Reshaping an antibody interface on a Levilactobacillus DJ-1/PfpI family protein

The surface covered by this antibody Fv was a patch of loops and short helices on a DJ-1/PfpI family protein from Levilactobacillus. It offered nonpolar and aromatic side chains, exposed backbone for hydrogen bonding, and a scattering of charges. All complexes described here were modeled, and all outcomes were predicted from them rather than measured.

Target sequence: MKQALVMLYPGFCYFEVAALTEILAFKEDEWTVTTVGADRQNYLGEDGLQVLAEKSFSQVDPLAVDLMILPGIDNYHVPLADSRNVAFLRQLNTASRPNYCGNVQLTSIVGQGRVIRSDPIYRWPL

Starting Fv: VH: QVQLVQSEAEVKKPGSSVKVSCKASGGSFKHDFLSWVRQAPGQGLEWMGGISPRYGVINYAQKFQGRVTITADKSTSTAYMELSSLRSEDTAVYYCARINYRRRGEYDDYSDYWGQGTLVTVSS VL: DIQMTQSPSSLSASVGDRVTITCRASQSIDFGLNWYQQKPGKAPKLLIYAADNLQSGVPSRFSGSGSGTDFTLTISSLQPEDFATYYCQQFLEAPFTFGQGTKVEIK

A model of the two together, with the target as the first chain:
């Protein structure tokens, strides 16, 4: 069973991850999807919807993560201003080195970001 | 057109506090990440901290942790930086700044906007 | 915290010279680096974002390069109006630290 995490932070763009999580839902016998955040709380998305982080970073086994999904955001400074987000990504990259997809600014923390742009569409790895 | 207008220069005694204001106009204040940057006479730029007014995310540089408080009032589109326990080394021009990063697929560049600066002089 | 070190601290050059300023991060910042120009008595102005993207309205003689820890700002043909102090700033993680600056003087 492969583990996918959806990282939440204030201002995340929900619709960018929705198609991917639906694809993983069709593969329910292969993938588990968990929302995570610096705290176990509801996170306010850019559209005004709140999504619960099911686990905090401290409740994640860093050796057991296969895919890290990083939602886009208008103002990328917001997630980068919380050092716990950066520390968690570095911890995962040291431990399991999961596949990353989504927010290019946050993937730069693990050396996977190539462009800091407002490009409209990402190529998701799945 | 975004403009950031800061409060007037101040002269302070050591041990006191200063509160500098930064009023934004011509943009969407609550969606910004607003930074405070200072520059002592003849010295370089120093990032102090920043705030996202909509999301309440605040970060302080470790050097200022415990002395700086950054707040925002969305209803007046005004951010504030308060520095306490002032020392002569805190004499500087204090800037508020925003670097605008729009949604993916928007046509915005990394447009930057800076306030005019507020000189705070700390003298005994 | 990520420390940013600029080299040189100052330089003098003639109009038309190729000028190179370097910035080194204490750890990898991938492409999360901005370059600023500051003229005396004025607020800084963004020149280059994300290491190598020229800001709108900035002359094409300015260019940026590098990734990871080593970055370069290049002025291909120095002009009299380029007399200023230049700063790099990392934007990978807070605190979003600046380099100490490089003062460029025209001979």
């Amino acid at each position: 069973m492969k583990q996918a995490l959806v990282m939440l932070y204030p201002g995340f763009c929900y619709f960018e991850v929705a198609a991917l999580t639906e694809i993983l839902a069709f593969k329910e016998d292969e993938w588990t999807v968990t929302t995570v955040g610096a705290d176990r709380q509801n996170y306010l998305g850019e559209d005004g919807l709140q999504v619960l982080a099911e686990k905090s970073f401290s409740q994640v086994d860093p050796l057991a993560v296969d895919l890290m999904i990083l939602p886009g955001i208008d103002n990328y400074h917001v997630p980068l201003a919380d050092s716990r987000n950066v520390a968690f990504l570095r911890q995962l990259n040291t431990a399991s080195r999961p596949n990353y997809c989504g927010n290019v600014q946050l993937t730069s923390i693990v050396g996977q970001g190539r462009v800091i742009r407002s490009d409209p569409i990402y190529r998701w790895p799945l | 057109q975004v403009q950031l207008v800061q409060s007037e220069a101040e002269v302070k005694k050591p041990g006191s506090s200063v509160k500098v204001s930064c009023k934004a106009s011509g943009g969407s204040f609550k969606h910004d990440f607003l930074s405070w940057v200072r520059q002592a006479p003849g010295q370089g730029l120093e990032w102090m901290g920043g705030i996202s007014p909509r999301y309440g995310v605040i970060n302080y540089a470790q050097k200022f942790q415990g002395r700086v408080t950054i707040t925002a009032d969305k209803s007046t589109s005004t951010a504030y930086m308060e520095l306490s326990s002032l020392r002569s080394e805190d004499t500087a021009v204090y800037y508020c700044a925003r670097i605008n990063y729009r949604r993916r697929g928007e046509y915005d560049d990394y447009s930057d906007y800076w306030g005019q600066g507020t000189l705070v002089t700390v003298s005994s | 915290d990520i420390q940013m070190t600029q080299s040189p601290s100052s330089l003098s050059a003639s109009v038309g010279d190729r000028v190179t300023i370097t910035c080194r991060a204490s750890q990898s910042i991938d492409f999360g680096l901005n370059w600023y120009q500051q003229k005396p008595g004025k607020a800084p102005k963004l020149l280059i974002y994300a290491a190598d993207n020229l800001q709108s309205g900035v002359p094409s003689r300015f260019s940026g390069s590098g990734s990871g820890t080593d970055f370069t700002l290049t002025i291909s043909s120095l002009q009299p109006e380029d007399f200023a102090t230049y700063y790099c700033q990392q934007f990978l993680e807070a605190p979003f630290t600046f380099g100490q600056g490089t003062k460029v003087e025209i001979k």

Numbering runs sequentially along each chain rather than following an antibody scheme. Binder residues carry the label VH or VL, and unlabeled residues belong to the target.

In the starting model, CDR-H2 placed VH Tyr55 and VH Val57 against the target around Pro10 and Val78. VH Phe33, VL Phe91 and VL Phe96 gathered around the helical residue His77, while salt bridges joined VH Arg104 to Glu46 and VL Glu93 to Arg90. Each mutant was built on and compared with the current lead, initially this starting Fv.

Mutant 1. VH Tyr55Ser + VH Asp108Thr was predicted to weaken binding severely. The CDR-H2 tyrosine had rested against Pro10, Gly11, Leu44 and Val78, whereas the CDR-H3 aspartate had no persistent contact. Serine is far too small to cover the same surface, making it the likelier culprit, but the substitutions came together and the complex could not be modeled reliably.

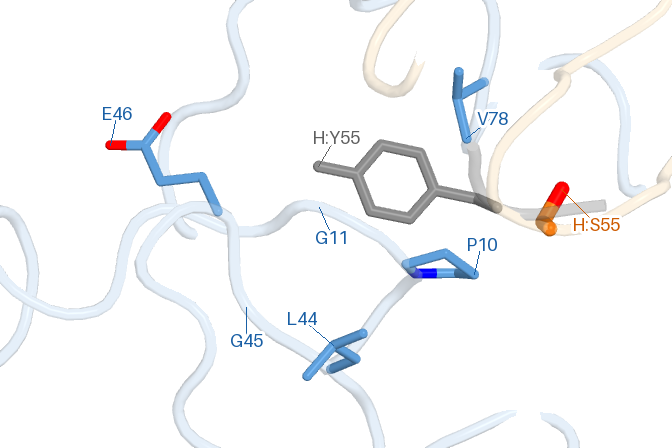
VH Tyr55Ser near Pro10, Gly11, Leu44 and Val78, with the old side chain in gray, the new one in orange and target residues in blue. The close-ups each come from a single predicted structure, whose polar contacts are dashed; the text counts only contacts that most of the models share.

Mutant 2. VH Tyr101Asn left predicted binding essentially unchanged and was not kept. This CDR-H3 tyrosine had only grazed Asp74, Asn75 and Tyr76, and asparagine made no lasting contact, suggesting that the ring had contributed little.

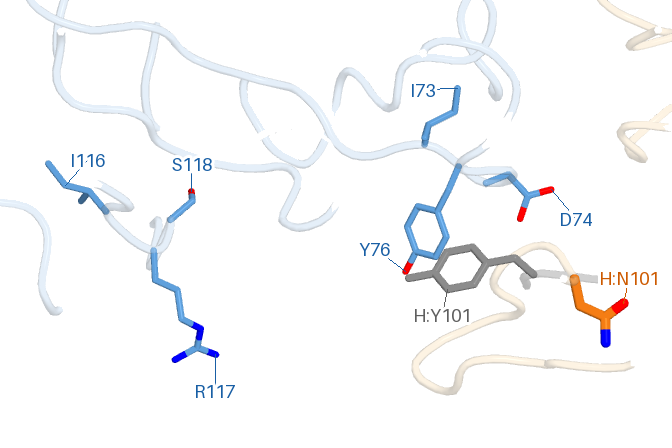
VH Tyr101Asn, with target residues including Ile73, Asp74 and Tyr76.

Mutant 3. VH Tyr55Met was predicted to diminish binding greatly. Methionine still reached Pro10, Gly11 and Leu44 but lost Val78. The Fv shifted, gaining a salt bridge from VH Arg102 to Asp74 and losing the one from VH Arg104 to Glu46. Hydrophobicity alone seemed insufficient here, perhaps because a flexible chain cannot span the patch as a broad, rigid ring does.

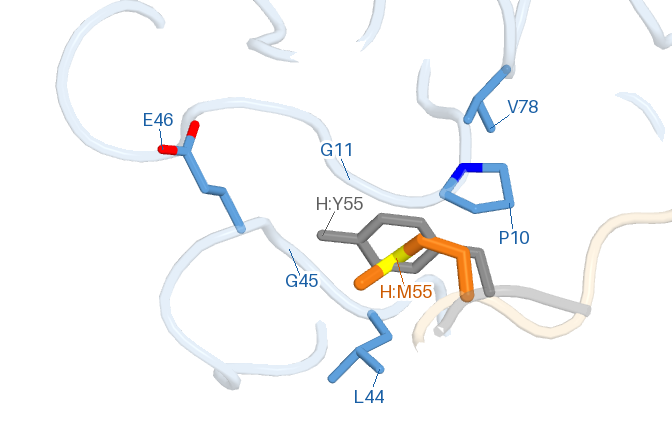
VH Tyr55Met beside Pro10, Gly11, Leu44 and Val78.

Mutant 4. With VH Asn59Arg, binding was predicted to weaken. The CDR-H2 asparagine had touched Ala81 and hydrogen-bonded to its backbone. Arginine preserved both interactions and added packing and a salt bridge with Asp82, but brought its positive charge close to Arg84. That repulsion may have outweighed the gain, together with lost contacts from VH Val57 to Val78 and VL Leu92 to Ser108.

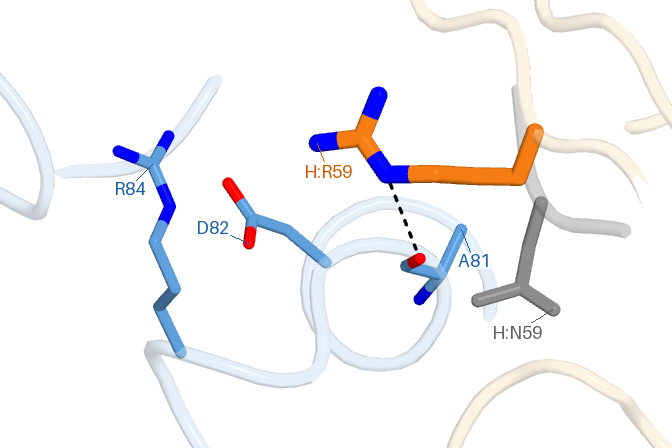
VH Asn59Arg with Ala81, Asp82 and Arg84.

Mutant 5. VH Arg104Tyr + VL Phe96Leu was predicted to diminish binding sharply. The first substitution removed the CDR-H3 charge that had paired with Glu46, and the second removed the CDR-L3 ring that had lain against His77 and Leu80. No dependable binding orientation emerged, so the new contacts were unknown, and neither change could be singled out.

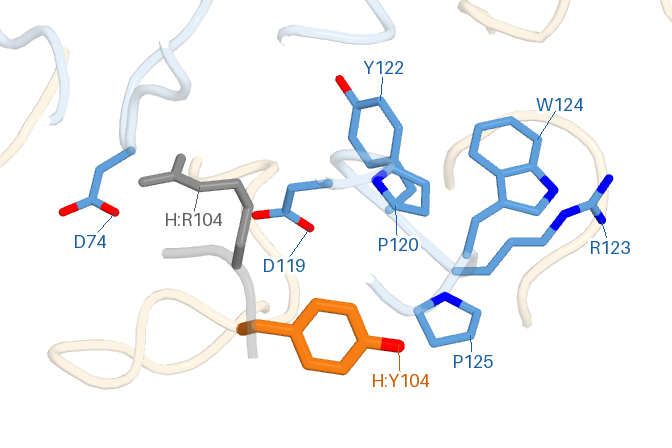
VH Arg104Tyr, with target residues including Asp74, Asp119, Tyr122 and Arg123.

Mutant 6. VL Phe91Met + VL Phe96Met was predicted to weaken binding. Both CDR-L3 rings had contacted His77. VL Met91 still did, but VL Met96 retained only Leu80. The Fv moved, picking up hydrogen bonds to Gln105 and Arg90 while losing the Glu46 salt bridge and some packing on Val78 and Ser108. Flat rings probably fitted this helix better, although their individual contributions remained unresolved.

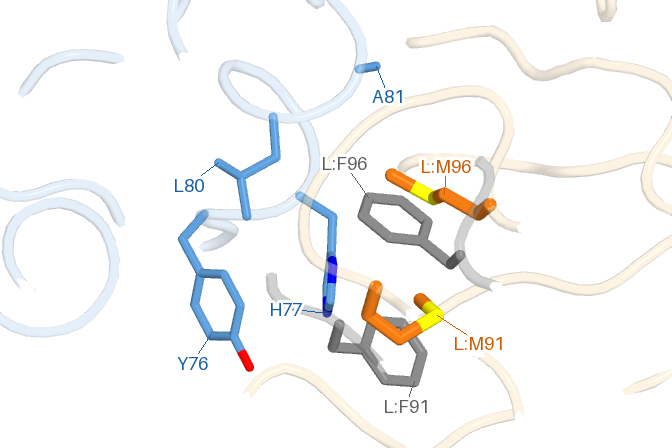
VL Phe91Met + VL Phe96Met beside Tyr76, His77, Leu80 and Ala81.

Mutant 7. VH Tyr55Gln was predicted to weaken binding drastically. The tyrosine's contacts with Pro10, Gly11, Leu44 and Val78 gave way to a model too uncertain to interpret. A flexible polar amide was presumably a poor replacement for an aromatic face on this largely nonpolar patch.

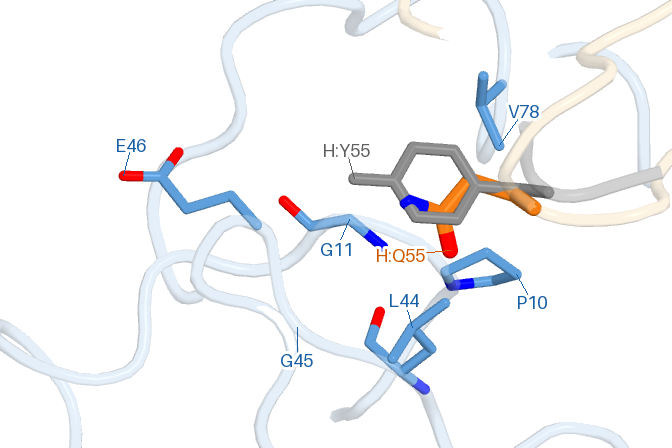
VH Tyr55Gln near Pro10, Gly11, Leu44 and Val78.

Mutant 8. For VH Tyr55Glu + VH Tyr110Arg, the prediction was greatly diminished binding. Charged side chains replaced the ring over the Pro10 patch and a CDR-H3 ring that had touched Tyr76, and the Fv could not be placed with confidence. Burying charge is costly, which offered a plausible explanation, though either substitution could have contributed.

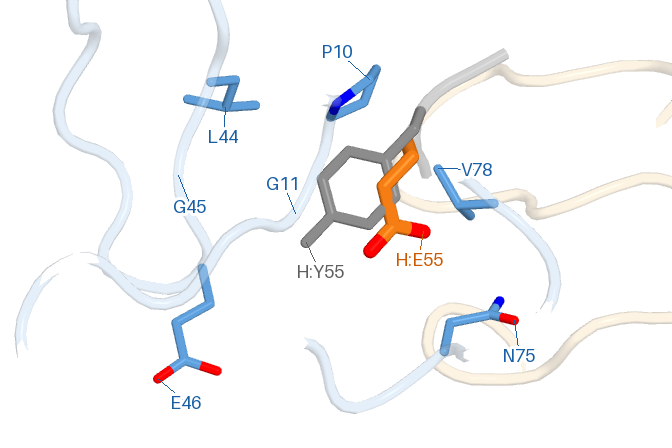
VH Tyr55Glu, with target residues including Pro10, Leu44, Glu46 and Val78.

Mutant 9. VL Leu92Ile made no appreciable difference to predicted binding, so the starting Fv remained the current lead. The CDR-L3 leucine had touched Ser108 and Ile109, while isoleucine kept only Ile109. The Fv also shifted and lost the salt bridge from VH Arg104 to Glu46, hinting that this bridge was dispensable.

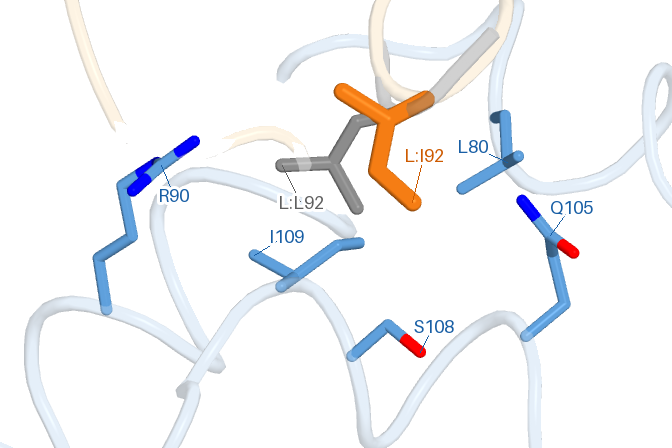
VL Leu92Ile, with target residues including Arg90, Ser108 and Ile109.

Mutant 10. VH Tyr101Leu was predicted to strengthen binding and became the current lead. Where tyrosine had merely brushed the target, leucine packed against Tyr76 and formed a backbone-to-backbone hydrogen bond with it. As the Fv resettled, VH His31 and VH Tyr55 gained hydrogen bonds to Asp74, while VH Asn59 lost its packing on Ala81 and VL Asp30 let go of Ser108. A more compact nonpolar side chain may have let CDR-H3 approach closely enough to pair backbones.

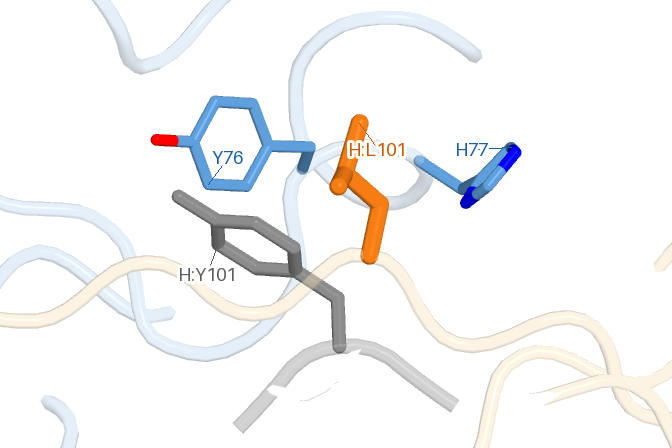
VH Tyr101Leu beside Tyr76 and His77, with the previous binder superimposed on the new pose.

Mutant 11. VH Leu101Glu was predicted to diminish binding relative to the new lead. Glutamate only skimmed Asp74 and Asn75, giving up the packing and backbone bond with Tyr76. The Fv shifted, and VH His31 and VH Tyr55 lost their bonds to Asp74, although a salt bridge to Glu16 appeared and the hydrogen bond to Ser108 returned. An acid near Asp74 was probably unfavorable, besides offering Tyr76 less nonpolar surface.

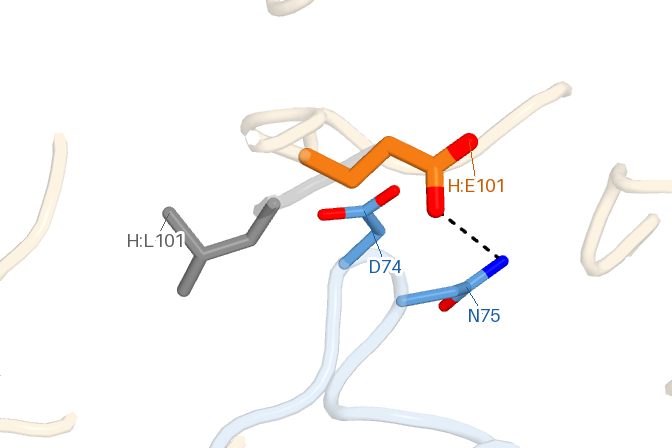
VH Leu101Glu near Asp74 and Asn75, with the previous binder superimposed on the new pose.

Mutant 12. VH Leu101His + VH Arg102Asn was predicted to weaken binding, so leucine stayed. Histidine, like the original tyrosine, made only glancing contact with Asp74, Asn75 and Tyr76. VH Arg102 had held Asp74 through a salt bridge and a hydrogen bond to its backbone, and had touched Asn75; asparagine instead leaned on Tyr76. The Fv moved, regaining some packing elsewhere but losing the VH His31 and VH Tyr55 bonds to Asp74. A looser hold on this loop could explain the result, with the blame impossible to divide.

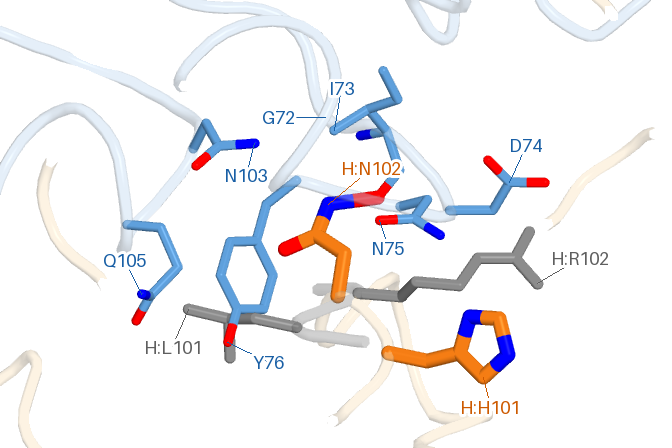
VH Leu101His + VH Arg102Asn, with target residues including Asp74, Asn75 and Tyr76.

Mutant 13. With VL Ser28Glu, predicted binding held about level, and the substitution was not carried forward. Both residues hydrogen-bonded to Arg90 through their own CDR-L1 backbone, and glutamate added no salt bridge, which probably explained the indifference. Elsewhere, VH Ile99 gained contact with His77 and VH His31 lost its bond to Asp74.

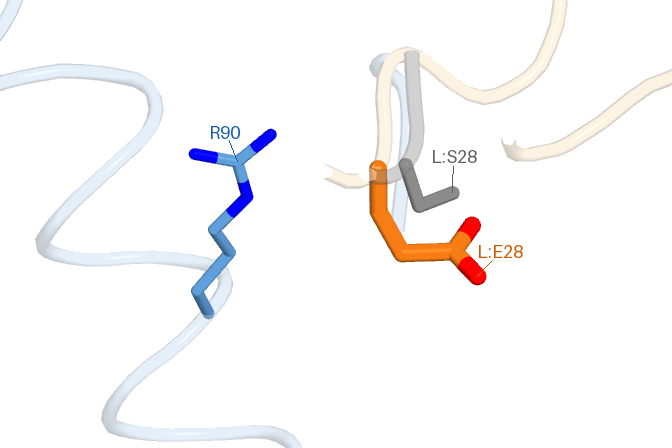
VL Ser28Glu beside Arg90.

Mutant 14. VL Gly32Thr + VL Ala94Gly was predicted to boost binding, and both substitutions were kept. In CDR-L1, threonine reached Pro125 where glycine had made no regular contact. In CDR-L3, glycine preserved the backbone bond with Leu80 but gave up alanine's packing on Ala81. VL Phe31 gained Tyr76 and Pro125, and VL Phe91 gained Tyr76, while VH Phe33 lost Ala81 and VL Glu93 lost its salt bridge with Arg90. The added packing plausibly outweighed those losses, but neither substitution was tested alone.

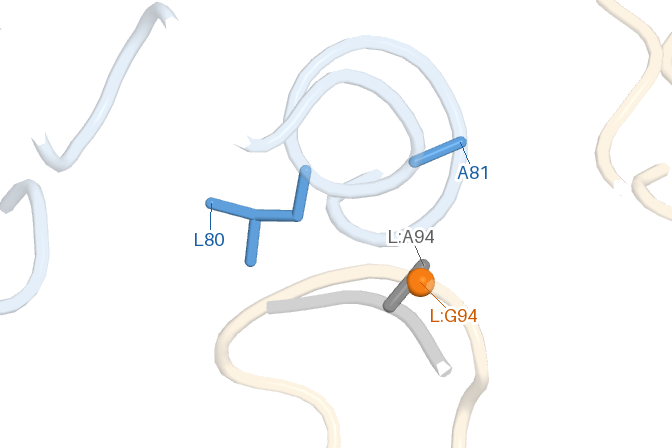
VL Ala94Gly beside Leu80 and Ala81.

The best design overall carried VH Tyr101Leu + VL Gly32Thr + VL Ala94Gly. Its interface was modeled with confidence, and it was predicted to bind far more strongly than the starting Fv.

Final Fv: VH: QVQLVQSEAEVKKPGSSVKVSCKASGGSFKHDFLSWVRQAPGQGLEWMGGISPRYGVINYAQKFQGRVTITADKSTSTAYMELSSLRSEDTAVYYCARINLRRRGEYDDYSDYWGQGTLVTVSS VL: DIQMTQSPSSLSASVGDRVTITCRASQSIDFTLNWYQQKPGKAPKLLIYAADNLQSGVPSRFSGSGSGTDFTLTISSLQPEDFATYYCQQFLEGPFTFGQGTKVEIK

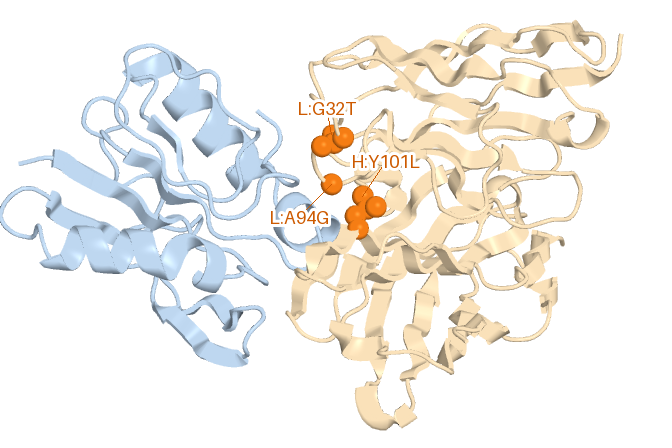
The whole final complex, with the target in pale blue, the binder in pale orange and side chains that differ from the start as orange spheres.

Taken together, the predictions favored tyrosine at VH 55, spanning Pro10, Gly11, Leu44 and Val78 and hydrogen-bonding to Asp74. At VH 101 they favored a medium-sized aliphatic residue, leucine, that packed on Tyr76 while the backbones paired. Evidence from paired substitutions was less direct, but supported arginine at VH 102 opposite Asp74, aromatic rings at VL 91 and VL 96 against the helix bearing Tyr76, His77 and Leu80, and threonine at VL 32 on Pro125 combined with glycine at VL 94.

The predictions argued against small, flexible or charged replacements at VH 55, an acid at VH 101, and arginine at VH 59 near Arg84. On this surface, they favored well-fitted nonpolar packing and backbone hydrogen bonds over additional salt bridges.